Side-chain swaps in a minibinder against bacterial tRNA(adenine(34)) deaminase

The surface this binder covers runs along the first helix of bacterial tRNA(adenine(34)) deaminase, past a neighbouring strand and loop, and onto a short helical stretch. It mixes alanines and leucines with charged side chains. The 80-residue binder lays its second and third helices across it. Nobody has measured binding here; every structure and effect comes from a prediction model.

Target sequence: MQHEDFMREAVALARANVEAGGRPFGAVLVRDGQVIARAANEIHLDQDPTGHAELLAIRRASRALGSPRLDGCVIYASGHPCPMCLAAMHLCGVSAVYFAYSNEDGEAFGLSTAPVYAQMALPPREQALPMRPLRPRGEEGLYDLWRQRRA

Starting binder: DFEELKRLLKKGNFKSYAKAYKKLIKFYKEGKISNEEFSDLKELFQEALIILYISEEKGYMTDEEIEKLAELEKKILKYF

Predicted starting complex, target first:
């Protein structure tokens, strides 16, 4: 019941976003039964390719709680999180995520991120995006410096 | 230019609030509202739209929803 109520809010945000000219994605982030943050996809507002509902909800919750850690928080996303948003959830320690519409539900509409998940399943060197190490000559000790400043 | 937005809010339903929200986004893109004002208003609109969508789906509005929507509308109107 409570999980479904929060998901209904995420879906309501997605519907409102469509009416306002945006993509059909909404997210609600909850801690201890309290909504900490809400967001919809905002790519259409400022052409930010990272303006996914889940990522924006994470950013807003971190600011509201004063922490880069979101342990104990649960995300309710109208659509299946893309790999970027799922990685952000792992990095910040979100405890669980629920989604209403799968990548399969969205495929016929051009809304699936399944191709990106397929890339992420490959070893990094085998992905379509070329990625090469390139350390400038003479650059040593950056992480030692960081460790020293922490001390 | 804000009068049409106010008229849409007065209708008190999801469709009209969604149209008002689209107008707010247009005003923001035109530079008529600051980033801070838009951030505040966006949250107020989103909260109101959630209440309206859910209440229209179930076919009634609780006393708490009625009171909250009235509070949200009052806060939105203060910017205009």
């Amino acid at each position: 019941m409570q999980h479904e109520d929060f998901m209904r809010e995420a879906v309501a945000l997605a519907r409102a976003n469509v009416e306002a000219g945006g993509r059909p994605f909404g997210a609600v982030l909850v801690r201890d039964g309290q909504v900490i943050a809400r967001a919809a996809n905002e790519i259409h507002l400022d052409q930010d390719p990272t303006g996914h509902a889940e990522l924006l909800a994470i950013r807003r919750a971190s600011r509201a709680l004063g922490s880069p850690r979101l342990d104990g928080c649960v995300i309710y996303a109208s659509g299946h999180p893309c790999p970027m948003c799922l990685a952000a959830m792992h990095l910040c320690g979100v405890s669980a995520v629920y989604f209403a519409y799968s990548n399969e539900d969205g495929e016929a509409f051009g809304l699936s991120t399944a191709p990106v998940y397929a890339q992420m399943a490959l070893p990094p060197r085998e992905q379509a995006l070329p990625m090469r190490p390139l350390r400038p000559r003479g650059e040593e000790g950056l992480y030692d410096l960081w460790r020293q400043r922490r001390a | 230019d804000f009068e049409e937005l106010k008229r849409l809010l007065k209708k008190g339903n999801f469709k009209s609030y969604a149209k008002a929200y689209k107008k707010l986004i247009k005003f923001y893109k035109e530079g008529k509202i600051s980033n801070e004002e838009f951030s505040d208003l966006k949250e107020l609109f989103q909260e109101a739209l959630i209440i309206l969508y859910i209440s229209e789906e179930k076919g009634y509005m609780t006393d708490e929803e009625i009171e909250k929507l009235a509070e949200l509308e009052k806060k939105i109107l203060k910017y205009f």

Each mutant carries one swap in the binder and is compared with the template, meaning the best design up to that point.

1. Assessing F14H, the model predicts that the mutant underperforms the template. Binder F14, on helix 2, lies against target R15, A16 and E19, whereas histidine keeps no lasting contact. The smaller, more polar ring is probably a poorer cover for the alanine and the aliphatic stems of its charged neighbours. A salt bridge appears between binder E57 and target R8, but evidently does not compensate. F14 stays.

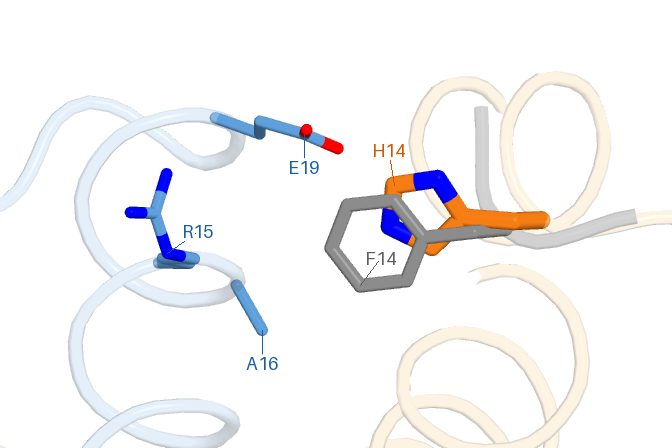
F14H beside target R15, A16 and E19, with the old side chain gray, the new one orange and target residues blue, as in all the close-ups. These views use one predicted model apiece and draw its polar contacts as dashes; the text counts only contacts that most of the models share.

2. Engineered into the template, Q46F is predicted to tighten binding. The glutamine, on binder helix 3, touches only target L13. Phenylalanine keeps that contact and also reaches R38 and A39 on the target's strand, so the likely benefit is a broad nonpolar face spanning helix and strand. Binder I50 loses touch with target A12, but the mutant still becomes the template.

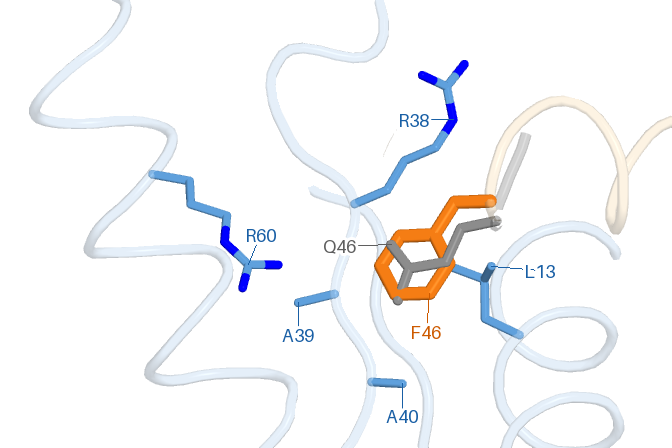
Q46F with target L13, R38, A39, A40 and R60.

3. With I50V in place, the binder is predicted to match the template. Valine, one carbon shorter, rests against target E9 and L13 just as isoleucine does from this spot on helix 3, and binder A18 picks up a contact with target A16. The extra methyl group seems dispensable, but with no clear gain the template keeps I50.

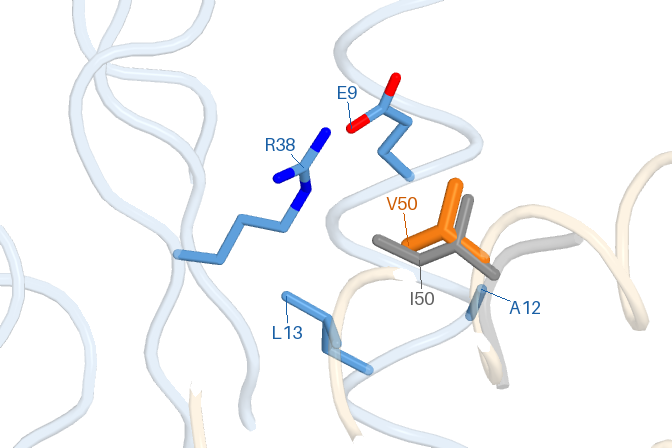
I50V with target E9, A12, L13 and R38.

4. Next comes I50L, and the modelled mutant falls far short of the template. Leucine still meets target E9 but loses L13. It has the same size and much the same hydrophobicity as isoleucine, which points to shape: isoleucine and valine branch at the beta carbon, next to the backbone, while leucine branches one carbon further out. I50 stays.

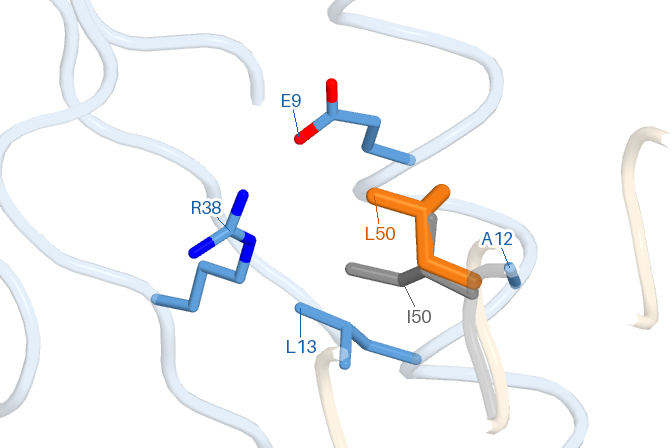
I50L with target E9, A12, L13 and R38.

5. Introducing E57D is expected to preserve binding. In the template, binder E57 on helix 3 forms a salt bridge with target R8, and the shorter aspartate forms it too. The long, flexible arginine can presumably reach either carboxylate. The swap is not carried forward.

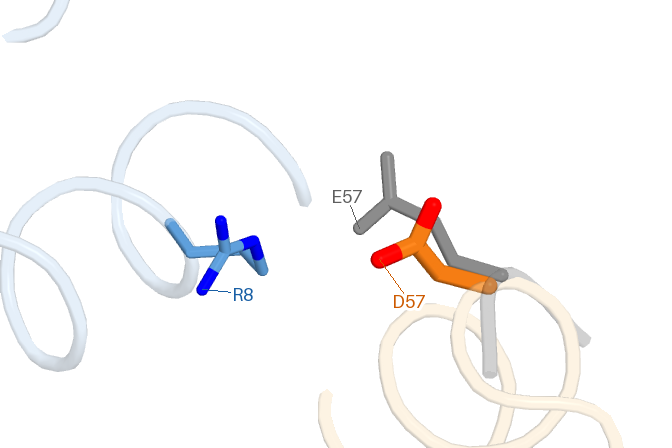
E57D with target R8.

6. With K78E in place, the mutant is level with the template in the prediction. This position is on binder helix 4, and neither lysine nor glutamate has a persistent contact with the target, which fits a charge reversal making little difference. K78 stays.

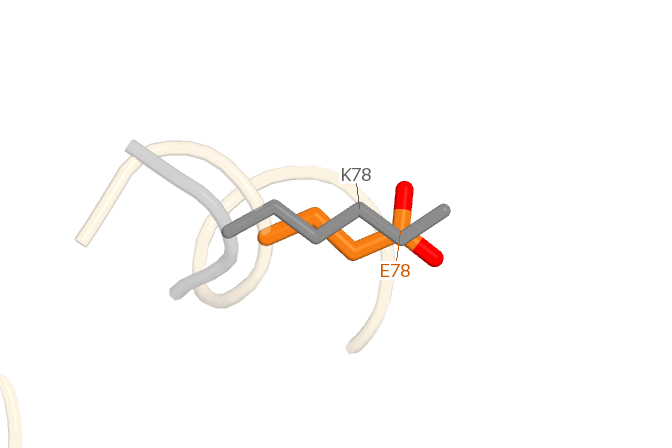
K78E, with no target residue near enough to draw.

7. When A18G is assessed, the mutant is predicted to do worse than the template. The methyl group of binder A18, on helix 2, sits against target E19, while glycine only grazes target E19 and A20. Losing that small contact may matter, and so may glycine's tendency to destabilize helices. This swap cannot separate the two effects, and A18 stays.

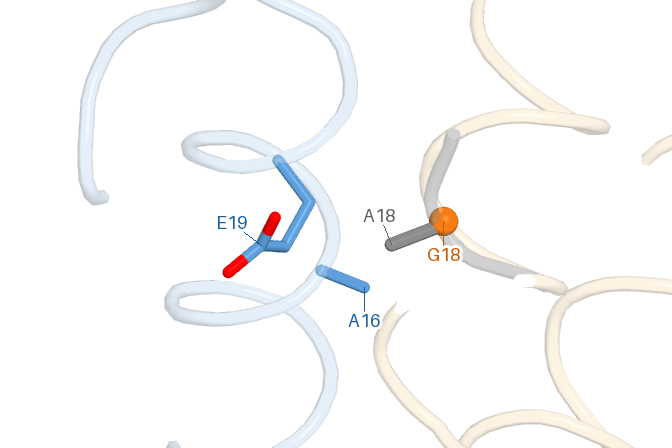
A18G with target A16 and E19.

8. Built into the template, I25V loosens predicted binding. Both side chains touch target L45 from binder helix 2, so the contact partner alone does not explain the drop. Perhaps the shorter valine covers the leucine less fully. The same trim is tolerated at binder position 50, a reminder to judge each site separately. I25 stays.

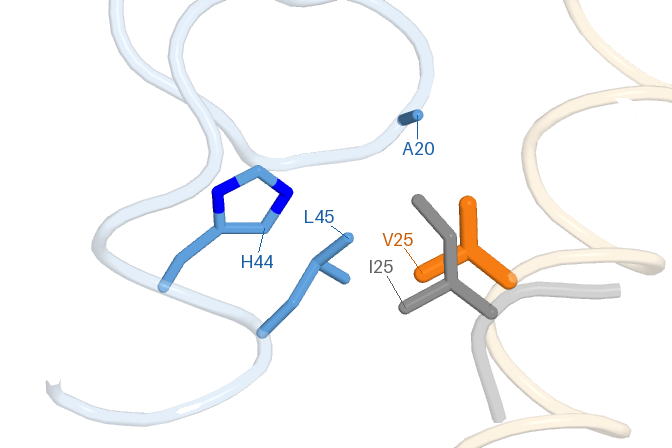
I25V with target A20, H44 and L45.

9. With F14Q in place, the binder is predicted to underperform the template by a wide margin. In this template F14 rests on target R15 and A16, and glutamine holds on to neither. As with histidine, a polar side chain seems unable to replace the phenyl ring on this largely nonpolar patch. F14 is kept.

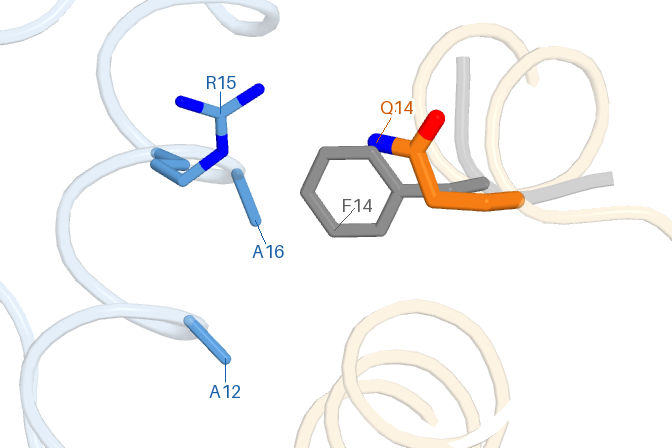
F14Q with target A12, R15 and A16.

10. For Y21K, the computed result is far below the template. Binder Y21, on helix 2, lies against target A20. The model cannot place the lysine mutant on the target with any confidence, so there are no new contacts to interpret. A flexible, charged chain may be a poor substitute for a ring resting on alanine, but that is a guess from chemistry. Y21 stays.

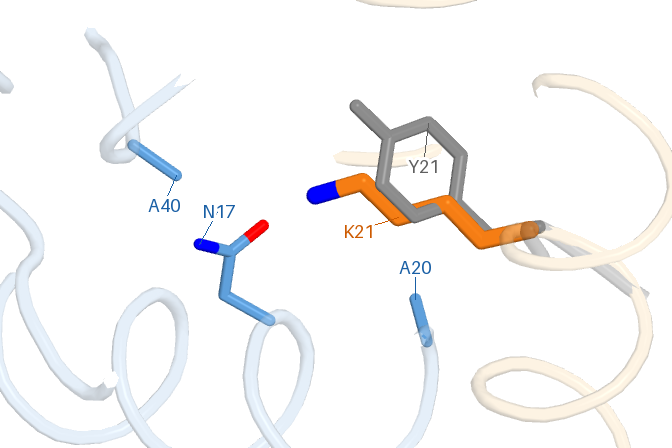
Y21K laid onto the template's pose, with target N17, A20 and A40.

11. Engineered into the template, K42R strengthens predicted binding. Binder K42, on helix 3, forms a salt bridge with E42 in a target loop and sits close to the like charge of target R60. Arginine keeps the bridge and the positive neighbour, but now also makes direct contact with R60. Flat guanidinium groups can stack despite sharing a charge, which could account for the gain. This mutant, carrying Q46F and K42R, becomes the template.

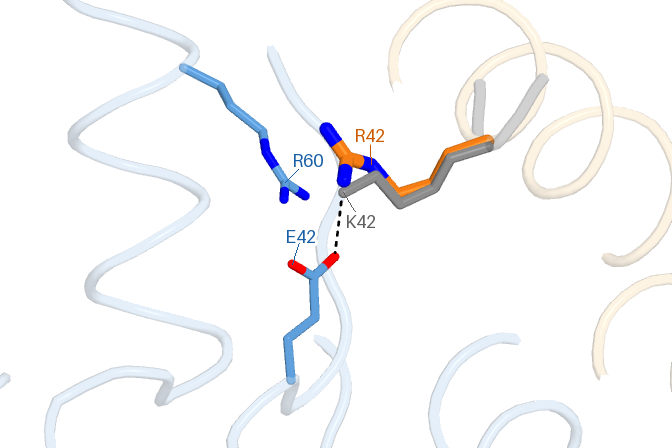
K42R with target E42 and R60.

12. With F46L in place, the modelled binder is far weaker than the template. Leucine keeps target L13 but gives up R38 and A39, and the template's salt bridge between binder E47 and target R38 disappears. New contacts, of binder R42 with target E42 and binder I50 with target R38, do not make up the loss. Being hydrophobic is apparently not enough without the ring's reach, so F46 stays.

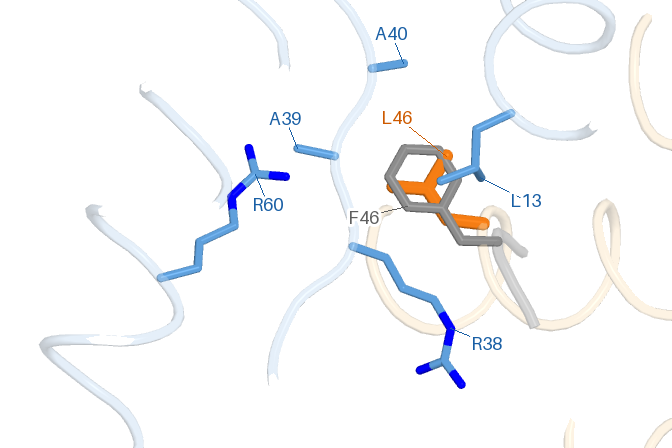
F46L with target L13, R38, A39, A40 and R60.

13. Assessing the reversion F46Q, the model puts the mutant far behind the template. Like leucine, glutamine touches only target L13, and the bridge from binder E47 to target R38 is again missing. A polar and a nonpolar replacement losing the same contacts supports the idea that reaching the strand is what counts. F46 is kept.

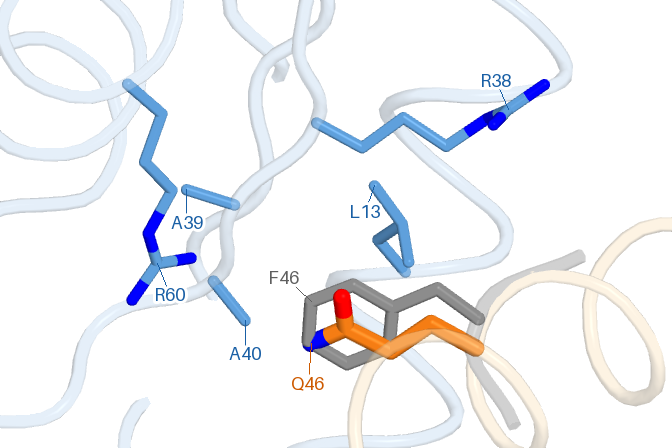
F46Q with target L13, R38, A39, A40 and R60.

14. Placed in the template, D1G leaves predicted binding about where it is. The binder's first residue is in a loop and has no stable contact with the target as either aspartate or glycine, so there is little to gain or lose. D1 stays.

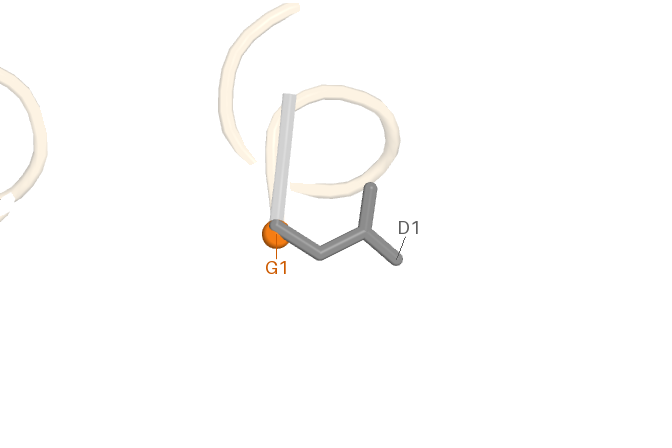
D1G, with no target residue near enough to draw.

15. With F14M in place, the mutant is expected to underperform the template. Methionine holds on to target A16 but not R15, and the salt bridge between binder E47 and target R38 is also lost. A flexible nonpolar chain seems to do only part of the job. Taken with histidine and glutamine, this suggests the site favors a ring that is both broad and hydrophobic. F14 stays.

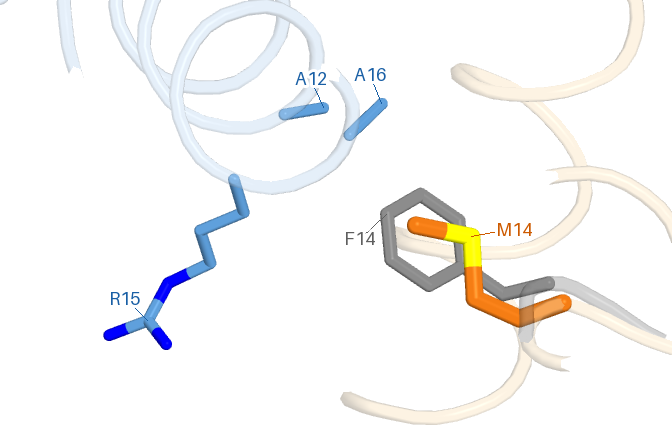
F14M with target A12, R15 and A16.

16. Assessed in the model, I50Q performs far worse than the template. Glutamine keeps isoleucine's contacts with target E9 and L13 and adds hydrogen bonds to the backbone of target E9 and to target R38. Binder E57 gains a salt bridge with target R8, while binder E47 loses its bridge with target R38. These contacts do not readily explain so large a drop. Burying an amide may cost more than its hydrogen bonds repay, and glutamine, like leucine, lacks a beta branch. I50 stays.

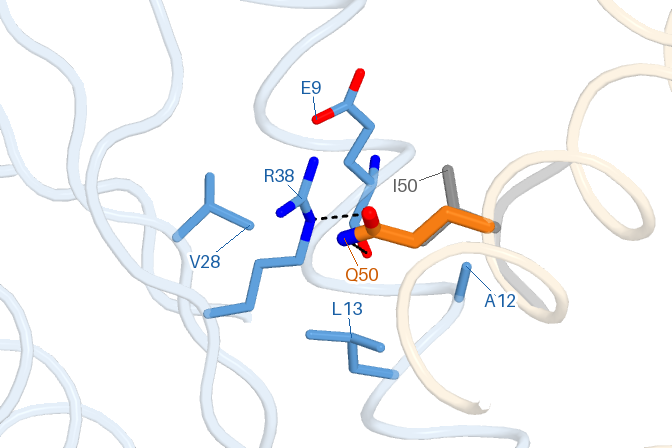
I50Q with target E9, A12, L13, V28 and R38.

The best design overall is the starting binder plus Q46F and K42R. It is predicted to bind far better than the start, and its interface is modelled with confidence.

Final binder: DFEELKRLLKKGNFKSYAKAYKKLIKFYKEGKISNEEFSDLRELFFEALIILYISEEKGYMTDEEIEKLAELEKKILKYF

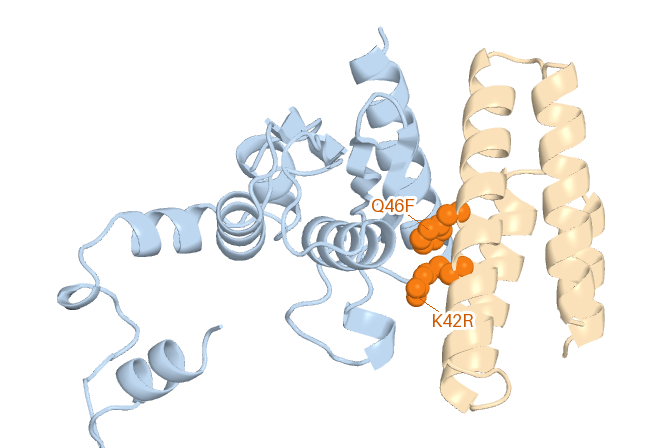
The final complex, with the target pale blue, the binder pale orange and the side chains changed by Q46F and K42R as orange spheres.

So what does this target want? Along its first helix, the predictions favor well-fitted hydrophobic side chains: phenylalanine at binder 14 over target R15 and A16, alanine rather than glycine at binder 18 against target E19, and tyrosine rather than lysine at binder 21 against target A20. Binder 50 does best with a beta-branched residue, isoleucine or valine, against target E9 and L13. Further along, the model prefers isoleucine to valine at binder 25, beside target L45.

The predicted gains come from binder helix 3: phenylalanine at 46, spanning target L13, R38 and A39, and arginine at 42, pairing with target E42 while lying against target R60. Other binder residues contribute contacts but remain untested. K22 meets target A20, F38 and K29 flank target L45, K29 hydrogen-bonds to the backbone of target H44, E47 pairs with target R38, L49 covers target A16, and Y53 lies on target A12 and R15, hydrogen-bonding to the latter.

The predictions argue against replacing the rings at binder 14, 21 and 46 with smaller or polar side chains, and against leucine or glutamine at binder 50, even when new hydrogen bonds come with the swap. Binder positions 1, 57 and 78 tolerate the swaps tried, with no predicted gain.